# Fitting a helical minibinder to an HMA domain-containing protein

A helix that mixes nonpolar and charged side chains poses a double problem. A binder has to cover the nonpolar surface closely enough to exclude water, while leaving each nearby charge either solvated or paired. The site on this target, an HMA domain-containing protein, was of that kind, with leucine, phenylalanine, valine and alanine lying beside lysine and arginine.

Target sequence: MKTTLEIQNLKCGGCANTIINKLSTVSGIDTVSVNTEHNTVELSYESEAHLEDAKKLLKTIGYPIAGDKNALGTKAKSFVSCAIGRVNS

Starting minibinder, 92 residues: SELAIMFRAVAMLLPMIAPDEKRKLRRFARRMNRILRRVLRGDKRAMRRFYNRLRRYHNRLVRKYGHRPKVREILKDMRELIEYARDYLNNQ

Structure prediction before any mutation:
Amino acid sequence: MKTTLEIQNLKCGGCANTIINKLSTVSGIDTVSVNTEHNTVELSYESEAHLEDAKKLLKTIGYPIAGDKNALGTKAKSFVSCAIGRVNS
Amino acid sequence: SELAIMFRAVAMLLPMIAPDEKRKLRRFARRMNRILRRVLRGDKRAMRRFYNRLRRYHNRLVRKYGHRPKVREILKDMRELIEYARDYLNNQ
Repeated sequence: MKTTLEIQNLKCGGCANTIINKLSTVSGIDTVSVNTEHNTVELSYESEAHLEDAKKLLKTIGYPIAGDKNALGTKAKSFVSCAIGRVNS
Repeated sequence: SELAIMFRAVAMLLPMIAPDEKRKLRRFARRMNRILRRVLRGDKRAMRRFYNRLRRYHNRLVRKYGHRPKVREILKDMRELIEYARDYLNNQ
């Protein structure tokens, strides 16, 4: 099954690298791509439970789904995620 | 605190702005961390110093390196931190 998720706090290629690397470690998640121009993540998933795990991880690393709460702590996490992605690329 | 988290992330990127000036950029980060420790203890003067030094150093980096697109991306993150620091200072 495939889906496209619109996310918040996506700023650059560094963010994209972190998202791809982290989501690739989630069970039941495959074929992850990120579009920084449209603020989207496209992924394949085996079940709705696996998709929910992916959404939870995205929130944890600072990229909550569009419409979800985007507290200051979540925005701060996106700063860290982007910096790590830039340094490792 | 979110201020410390955001500053640490920006500080990680600073040496990437000018590889031949990494020592200066790391020294700036160490000085800012010393000020930040006093900010986290509630020192209002330290908060004003933190904000002012962050702004001045950002403006220097813009003048010297702001013509490079990758540097401008890092400076955008630094500007977001400066805006947060300004709001923090004004809400004391």

The starting design met the site with its first and fourth helices. On binder helix 1, E2, I5, M6, A9, V10, M12, L13 and M16 followed the target helix from L72 to V87. On binder helix 4, E73 and D77 formed salt bridges with target R86, E80 paired with target K11, and Y84 rested against target L72.

All structures and changes in binding described here were computed, and none was tested by experiment. Each mutant was made from the running best and compared with it. Mutations always refer to the binder, and target residues are marked as such.

## Helix 1 and the nonpolar face

The first mutant, E2D with M12Q, was predicted to bind worse than the starting design. Binder E2 had lain against target L72, G73 and A76, and M12 against target A83 and V87. The mutant could not be placed reliably, so its contacts were unknown. A shorter reach at position 2 or a polar amide on a nonpolar patch could have been responsible.

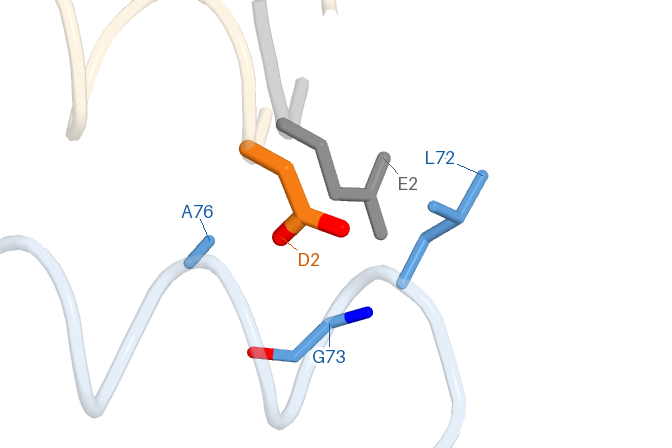
E2D is shown beside target L72, G73 and A76, with the old side chain in gray, the new one in orange and target residues in blue. In every panel, a dashed line is a polar contact in that particular model; the text follows the consensus of the predictions, so the two can differ.

Combining A9R with E80M gave a mutant that came out far behind in the prediction. Binder A9 had fitted against target F79 and V80, while E80 had paired with target K11 and touched target F79. No dependable binding geometry emerged. Arginine probably crowded a space suited to a methyl group, and methionine could not replace the salt bridge, but their effects were not separated.

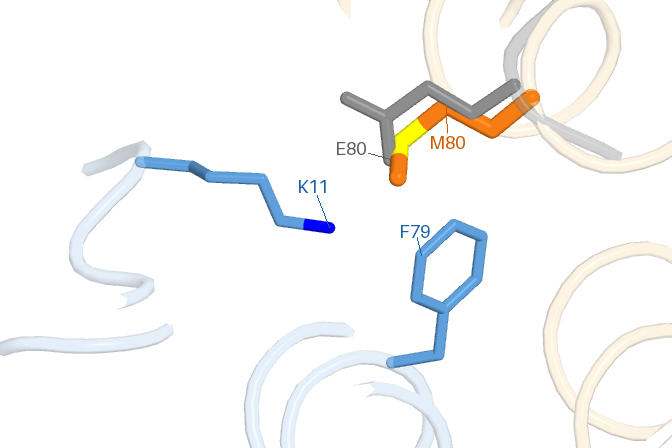
E80M is shown with target K11 and F79, the mutant overlaid on the earlier design's pose.

With L13V and A18V, the design was predicted to bind far better, and it became the running best. Binder V13 touched target A83 and R86 as leucine had, and loop position 18 made no lasting contact in either form. Elsewhere, binder D77 gained contact with target F79, while M12 left target V87 and E73 lost its salt bridge to target R86. The smaller valine may have let the helices settle differently, but the contacts did not explain so large a gain.

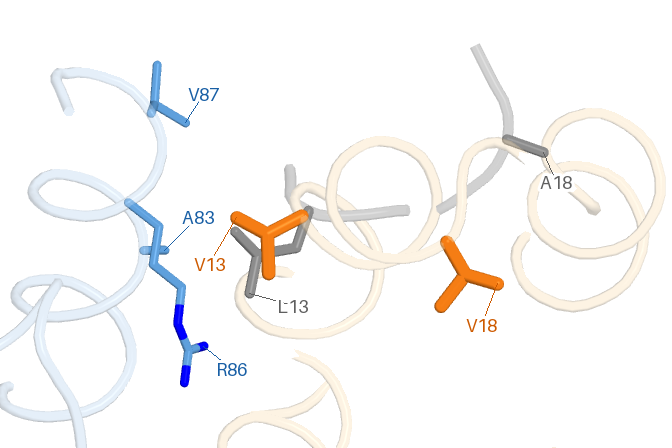
L13V and A18V are shown with target A83, R86 and V87.

The set I5V, M6R, E73I and E80I was predicted to destabilize the complex greatly. In the running best, binder I5 and M6 had covered target A76, with M6 also reaching target F79. Binder E73 had touched target C12, and E80 had paired with target K11. The mutant's position was uncertain. Plausibly, it suffered from bringing a charge to a nonpolar patch while depriving a lysine of its partner.

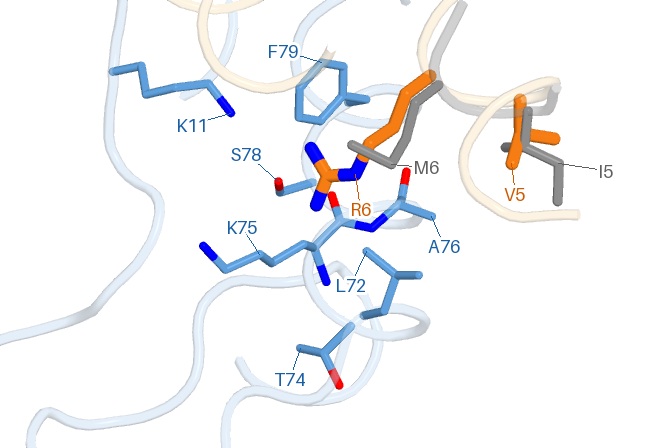
I5V and M6R are overlaid on the earlier design's pose, near target residues including L72, K75, A76 and F79.

## Helix 4 beside target R86

The neighboring mutations E73H and I74Q came out ahead in the prediction and were carried forward. Binder H73 hydrogen-bonded to target R86 and lay against it, where E73 had touched target C12. Binder Q74 met target A83 and R86, whereas isoleucine had only grazed the arginine. Polar side chains seemed to suit this charged edge of the site.

The binder also shifted as a whole. Its E2 gained hydrogen bonds to the backbone of target L72 and G73 while leaving target A76, I5 reached target G73, and M6 and A9 drew away from target F79. Some of the benefit may therefore have arisen far from the mutations.

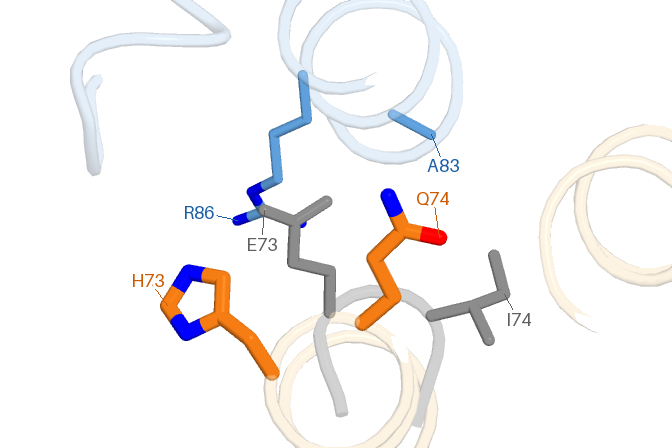
E73H and I74Q are shown with target A83 and R86, the old binder overlaid on the new pose.

Pairing P19K with the reversion Q74I gave a mutant predicted to bind far worse. Binder Q74 had rested on target A83 and R86, while P19 lay in a loop without a regular target partner. No trustworthy arrangement of the complex was found. Losing the amide beside the arginine may have mattered, but so may losing proline, which restricts a loop's shape.

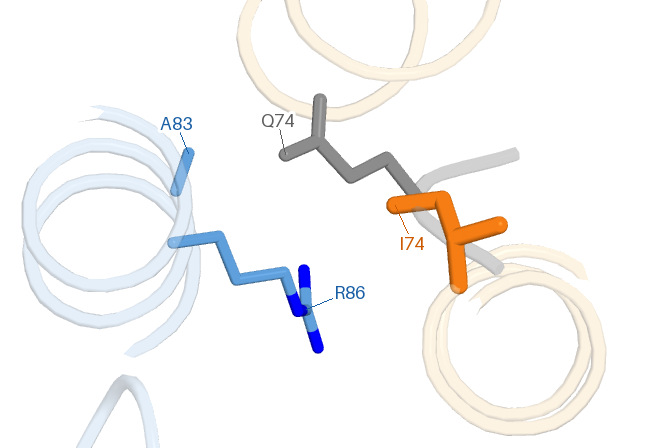
Q74I is shown beside target A83 and R86.

## Along the target helix from K75 to V87

A mutant carrying L14F, M16K, Y84D and A85G fell far behind in the prediction. Binder M16 had covered target A83, I84 and V87, and lysine held none of these contacts. G85 retained little of alanine's contact with target L72, F14 only brushed target F79, and D84 stayed against target K75 as tyrosine had. Lost nonpolar coverage was a likely cause, perhaps compounded by glycine's tendency to loosen a helix.

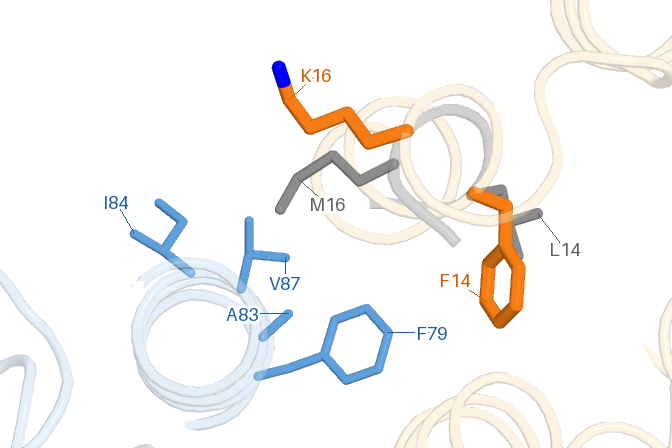
M16K and L14F are shown with target F79, A83, I84 and V87.

Together, P19K and Y84D were predicted to destabilize the complex severely. Binder Y84 had leaned on target K75, but the mutant's placement was too uncertain for new contacts to be read. Both mutants containing P19K had now fared badly, which cast suspicion on the loop mutation without isolating it.

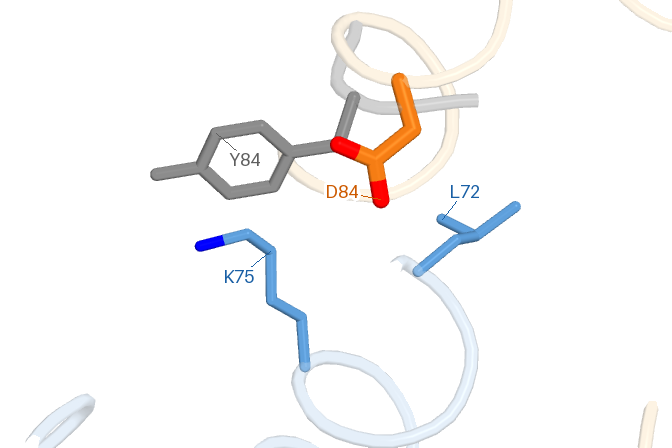
Y84D is shown with target L72 and K75, the mutant overlaid on the earlier design's pose.

The V10I and L81V mutant was predicted to bind much worse. Binder L81 had spanned target K75, A76 and F79, whereas the shorter valine scarcely reached the phenylalanine. I10 made fuller contact with target F79, but the binder shifted, E2 lost its hydrogen bonds to the target backbone, and I5 left target G73. Leucine's reach may have helped hold the earlier alignment, although the extra bulk at position 10 could also have disturbed it.

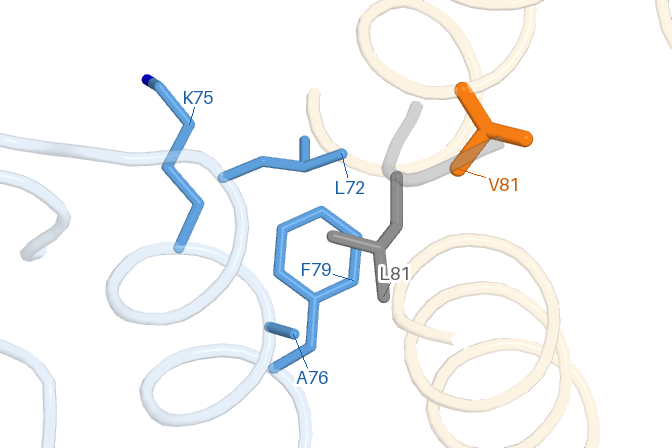
L81V is shown among target L72, K75, A76 and F79.

The combination of A11E, M47R, E83D and Y84D was predicted to stabilize the complex, and it became the running best. Binder D84 kept tyrosine's contact with target K75 and added a salt bridge to it. Positions 11, 47 and 83 had no persistent target contact before or after. The new charge pair was the most direct explanation, though the other mutations may have contributed indirectly. The result also suggested that the earlier losses involving Y84D owed more to its companions.

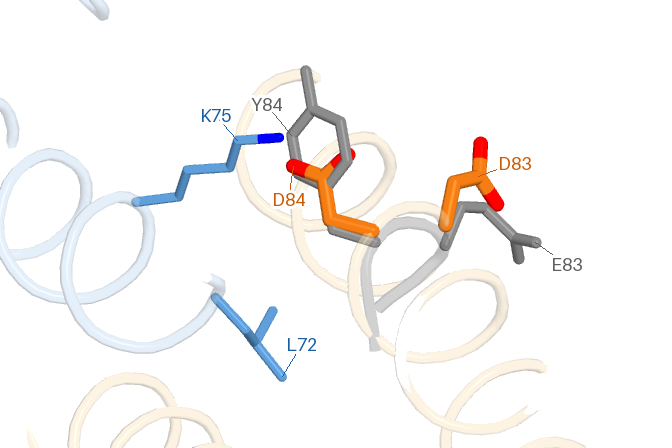
Y84D and E83D are shown with target L72 and K75.

## The two ends of helix 1

E2M with V10L came out behind in the prediction. Binder M2 touched target A71 and L72 but could not reproduce glutamate's hydrogen bonds to the backbone of target L72 and G73. Binder I5 also lost contact with target G73. L10 reached target F79 more fully than valine had, so once again added packing at position 10 came with lost hydrogen bonds and apparently did not repay them.

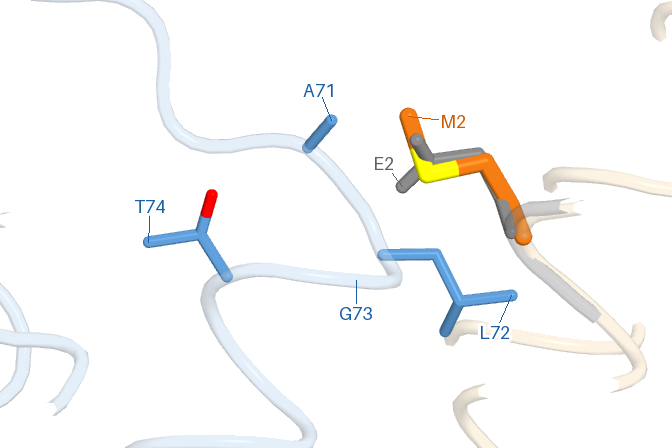
E2M is shown beside target A71, L72, G73 and T74.

Introducing E2K and Y88P produced a design predicted to bind far worse. Binder K2 still touched target L72 but made no backbone hydrogen bonds, and P88 gave up tyrosine's contact with that leucine. Binder I5 and M6 lost their neighboring contacts, and H73 lost its hydrogen bond to target R86, although A9 and Q74 gained contacts with target F79. Charge reversal near the start of the target helix and proline within binder helix 4 were both plausible causes.

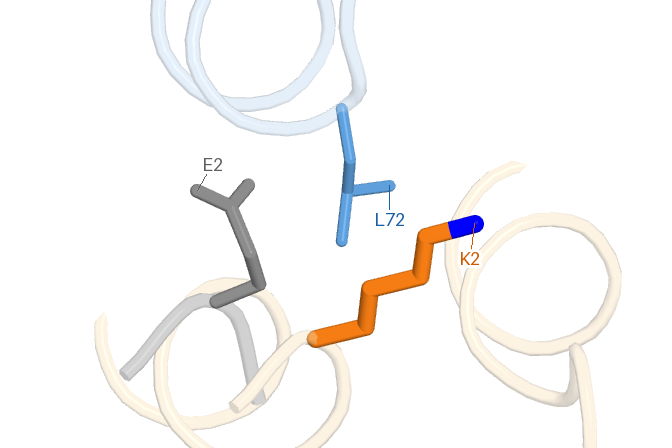
E2K is shown with target L72, the old binder overlaid on the new pose.

M6L, V13Q, M16K and R30K were jointly predicted to destabilize the complex. Binder V13 had by this stage covered target F79, V80 and A83, of which glutamine kept only F79. K16 again abandoned the patch that methionine had covered. L6 preserved contact with target L72, and position 30 stayed out of the interface. Binder D84 also lost its salt bridge, and Q74 its packing against target R86. The polar replacements at 13 and 16 seemed poorly matched to the nonpolar surface opposite them.

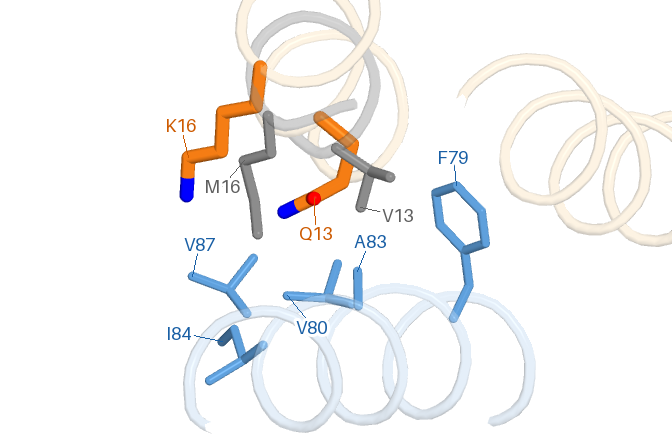
V13Q and M16K are shown with target F79, V80, A83, I84 and V87.

The pair E2Q and I5L came out about level in the prediction, leaving the running best unchanged. Binder Q2 retained the hydrogen bonds to the backbone of target L72 and G73, and L5 retained contact with target G73. Glutamine can accept hydrogen bonds without being charged, which suggested that this ability mattered more at position 2 than negative charge.

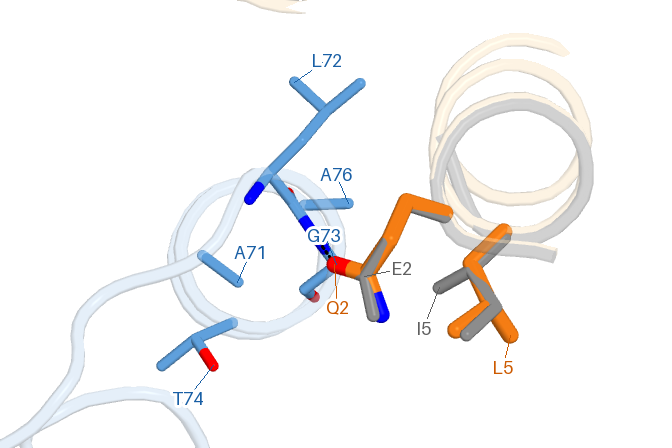
E2Q and I5L are shown near target A71, L72, G73, T74 and A76.

## The center around target F79 and A83

A mutant with E2F, M6L, H73D and L81W was predicted to bind far worse. Binder E2 and M6 had engaged target L72, H73 had hydrogen-bonded to target R86, and L81 had fitted against target K75, A76 and F79. No reliable model of the new contacts was obtained. Phenylalanine could not supply glutamate's hydrogen bonds, and tryptophan may have overfilled leucine's space, but no single mutation could be blamed.

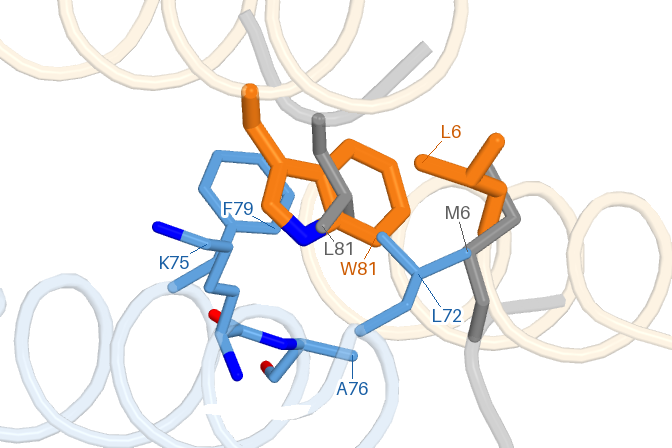
L81W and M6L are shown with target L72, K75, A76 and F79.

With Q74W and E80P, the design came out behind in the prediction. Binder W74 still lay against target A83 and R86 but lacked the hydrogen bond that Q74 made to the arginine in the running best. P80 lost the salt bridge to target K11 and may have distorted helix 4. Binder D77 also left target F79, and E2 lost its hydrogen bond to target L72. The larger ring apparently did not make up for these losses.

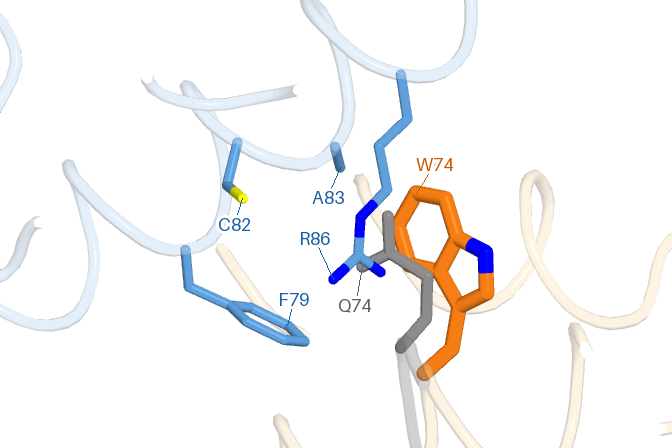
Q74W is shown among target F79, C82, A83 and R86.

A9V with M78E was predicted to destabilize the complex greatly. Binder V9 added target F79 and V80 to alanine's contact with target A76, and E78 remained against target F79. However, binder V13 left target A83, M16 left target V87, and E2 lost its hydrogen bond to target L72. Valine may have wedged the helices apart, and a carboxylate against an aromatic ring may have been costly to strip of water.

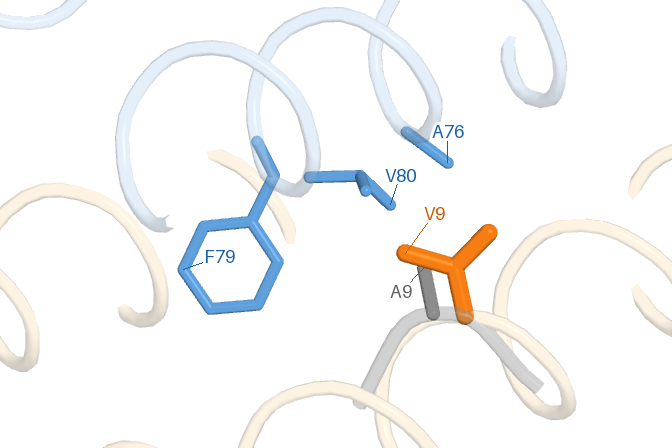
A9V is shown beside target A76, F79 and V80.

## The whole interface

The best design overall carried L13V, A18V, E73H, I74Q, A11E, M47R, E83D and Y84D. It was predicted to bind far better than the starting design, and its interface was modeled with confidence.

Final sequence: SELAIMFRAVEMVLPMIVPDEKRKLRRFARRMNRILRRVLRGDKRARRRFYNRLRRYHNRLVRKYGHRPKVRHQLKDMRELIDDARDYLNNQ

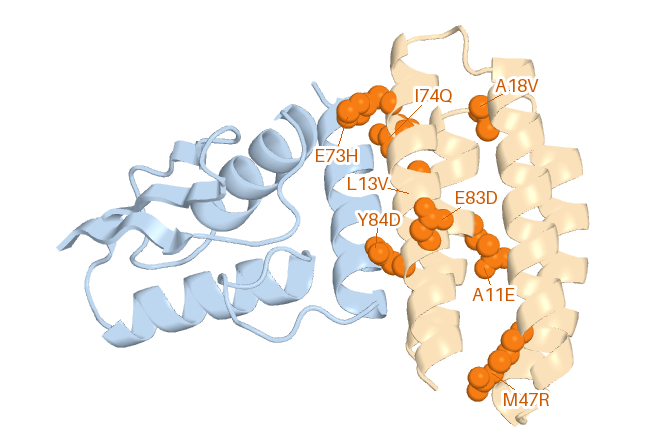
The final complex is shown with the target in pale blue, the binder in pale orange and side chains that differ from the start as orange spheres.

The predictions favored a closely fitted nonpolar center, although mutations always came in groups, so each positional preference remained an inference. On binder helix 1, the favored pattern was a small A9 against target A76, a compact V13 against target F79, V80 and A83, and a long, nonpolar M16 over target A83, I84 and V87. On helix 4, M78 and L81 covered target F79, while A85 and Y88 covered target L72.

Around that center, the predictions favored polar partners. These were glutamate or glutamine at binder position 2 for the backbone of target L72 and G73, the group of H73, Q74 and D77 for target R86, E80 for target K11, and D84 for target K75. They argued against mutants that put charged or polar groups on the nonpolar face, enlarged position 9, changed the size of L81, removed the loop proline at 19, or introduced proline or glycine into helix 4.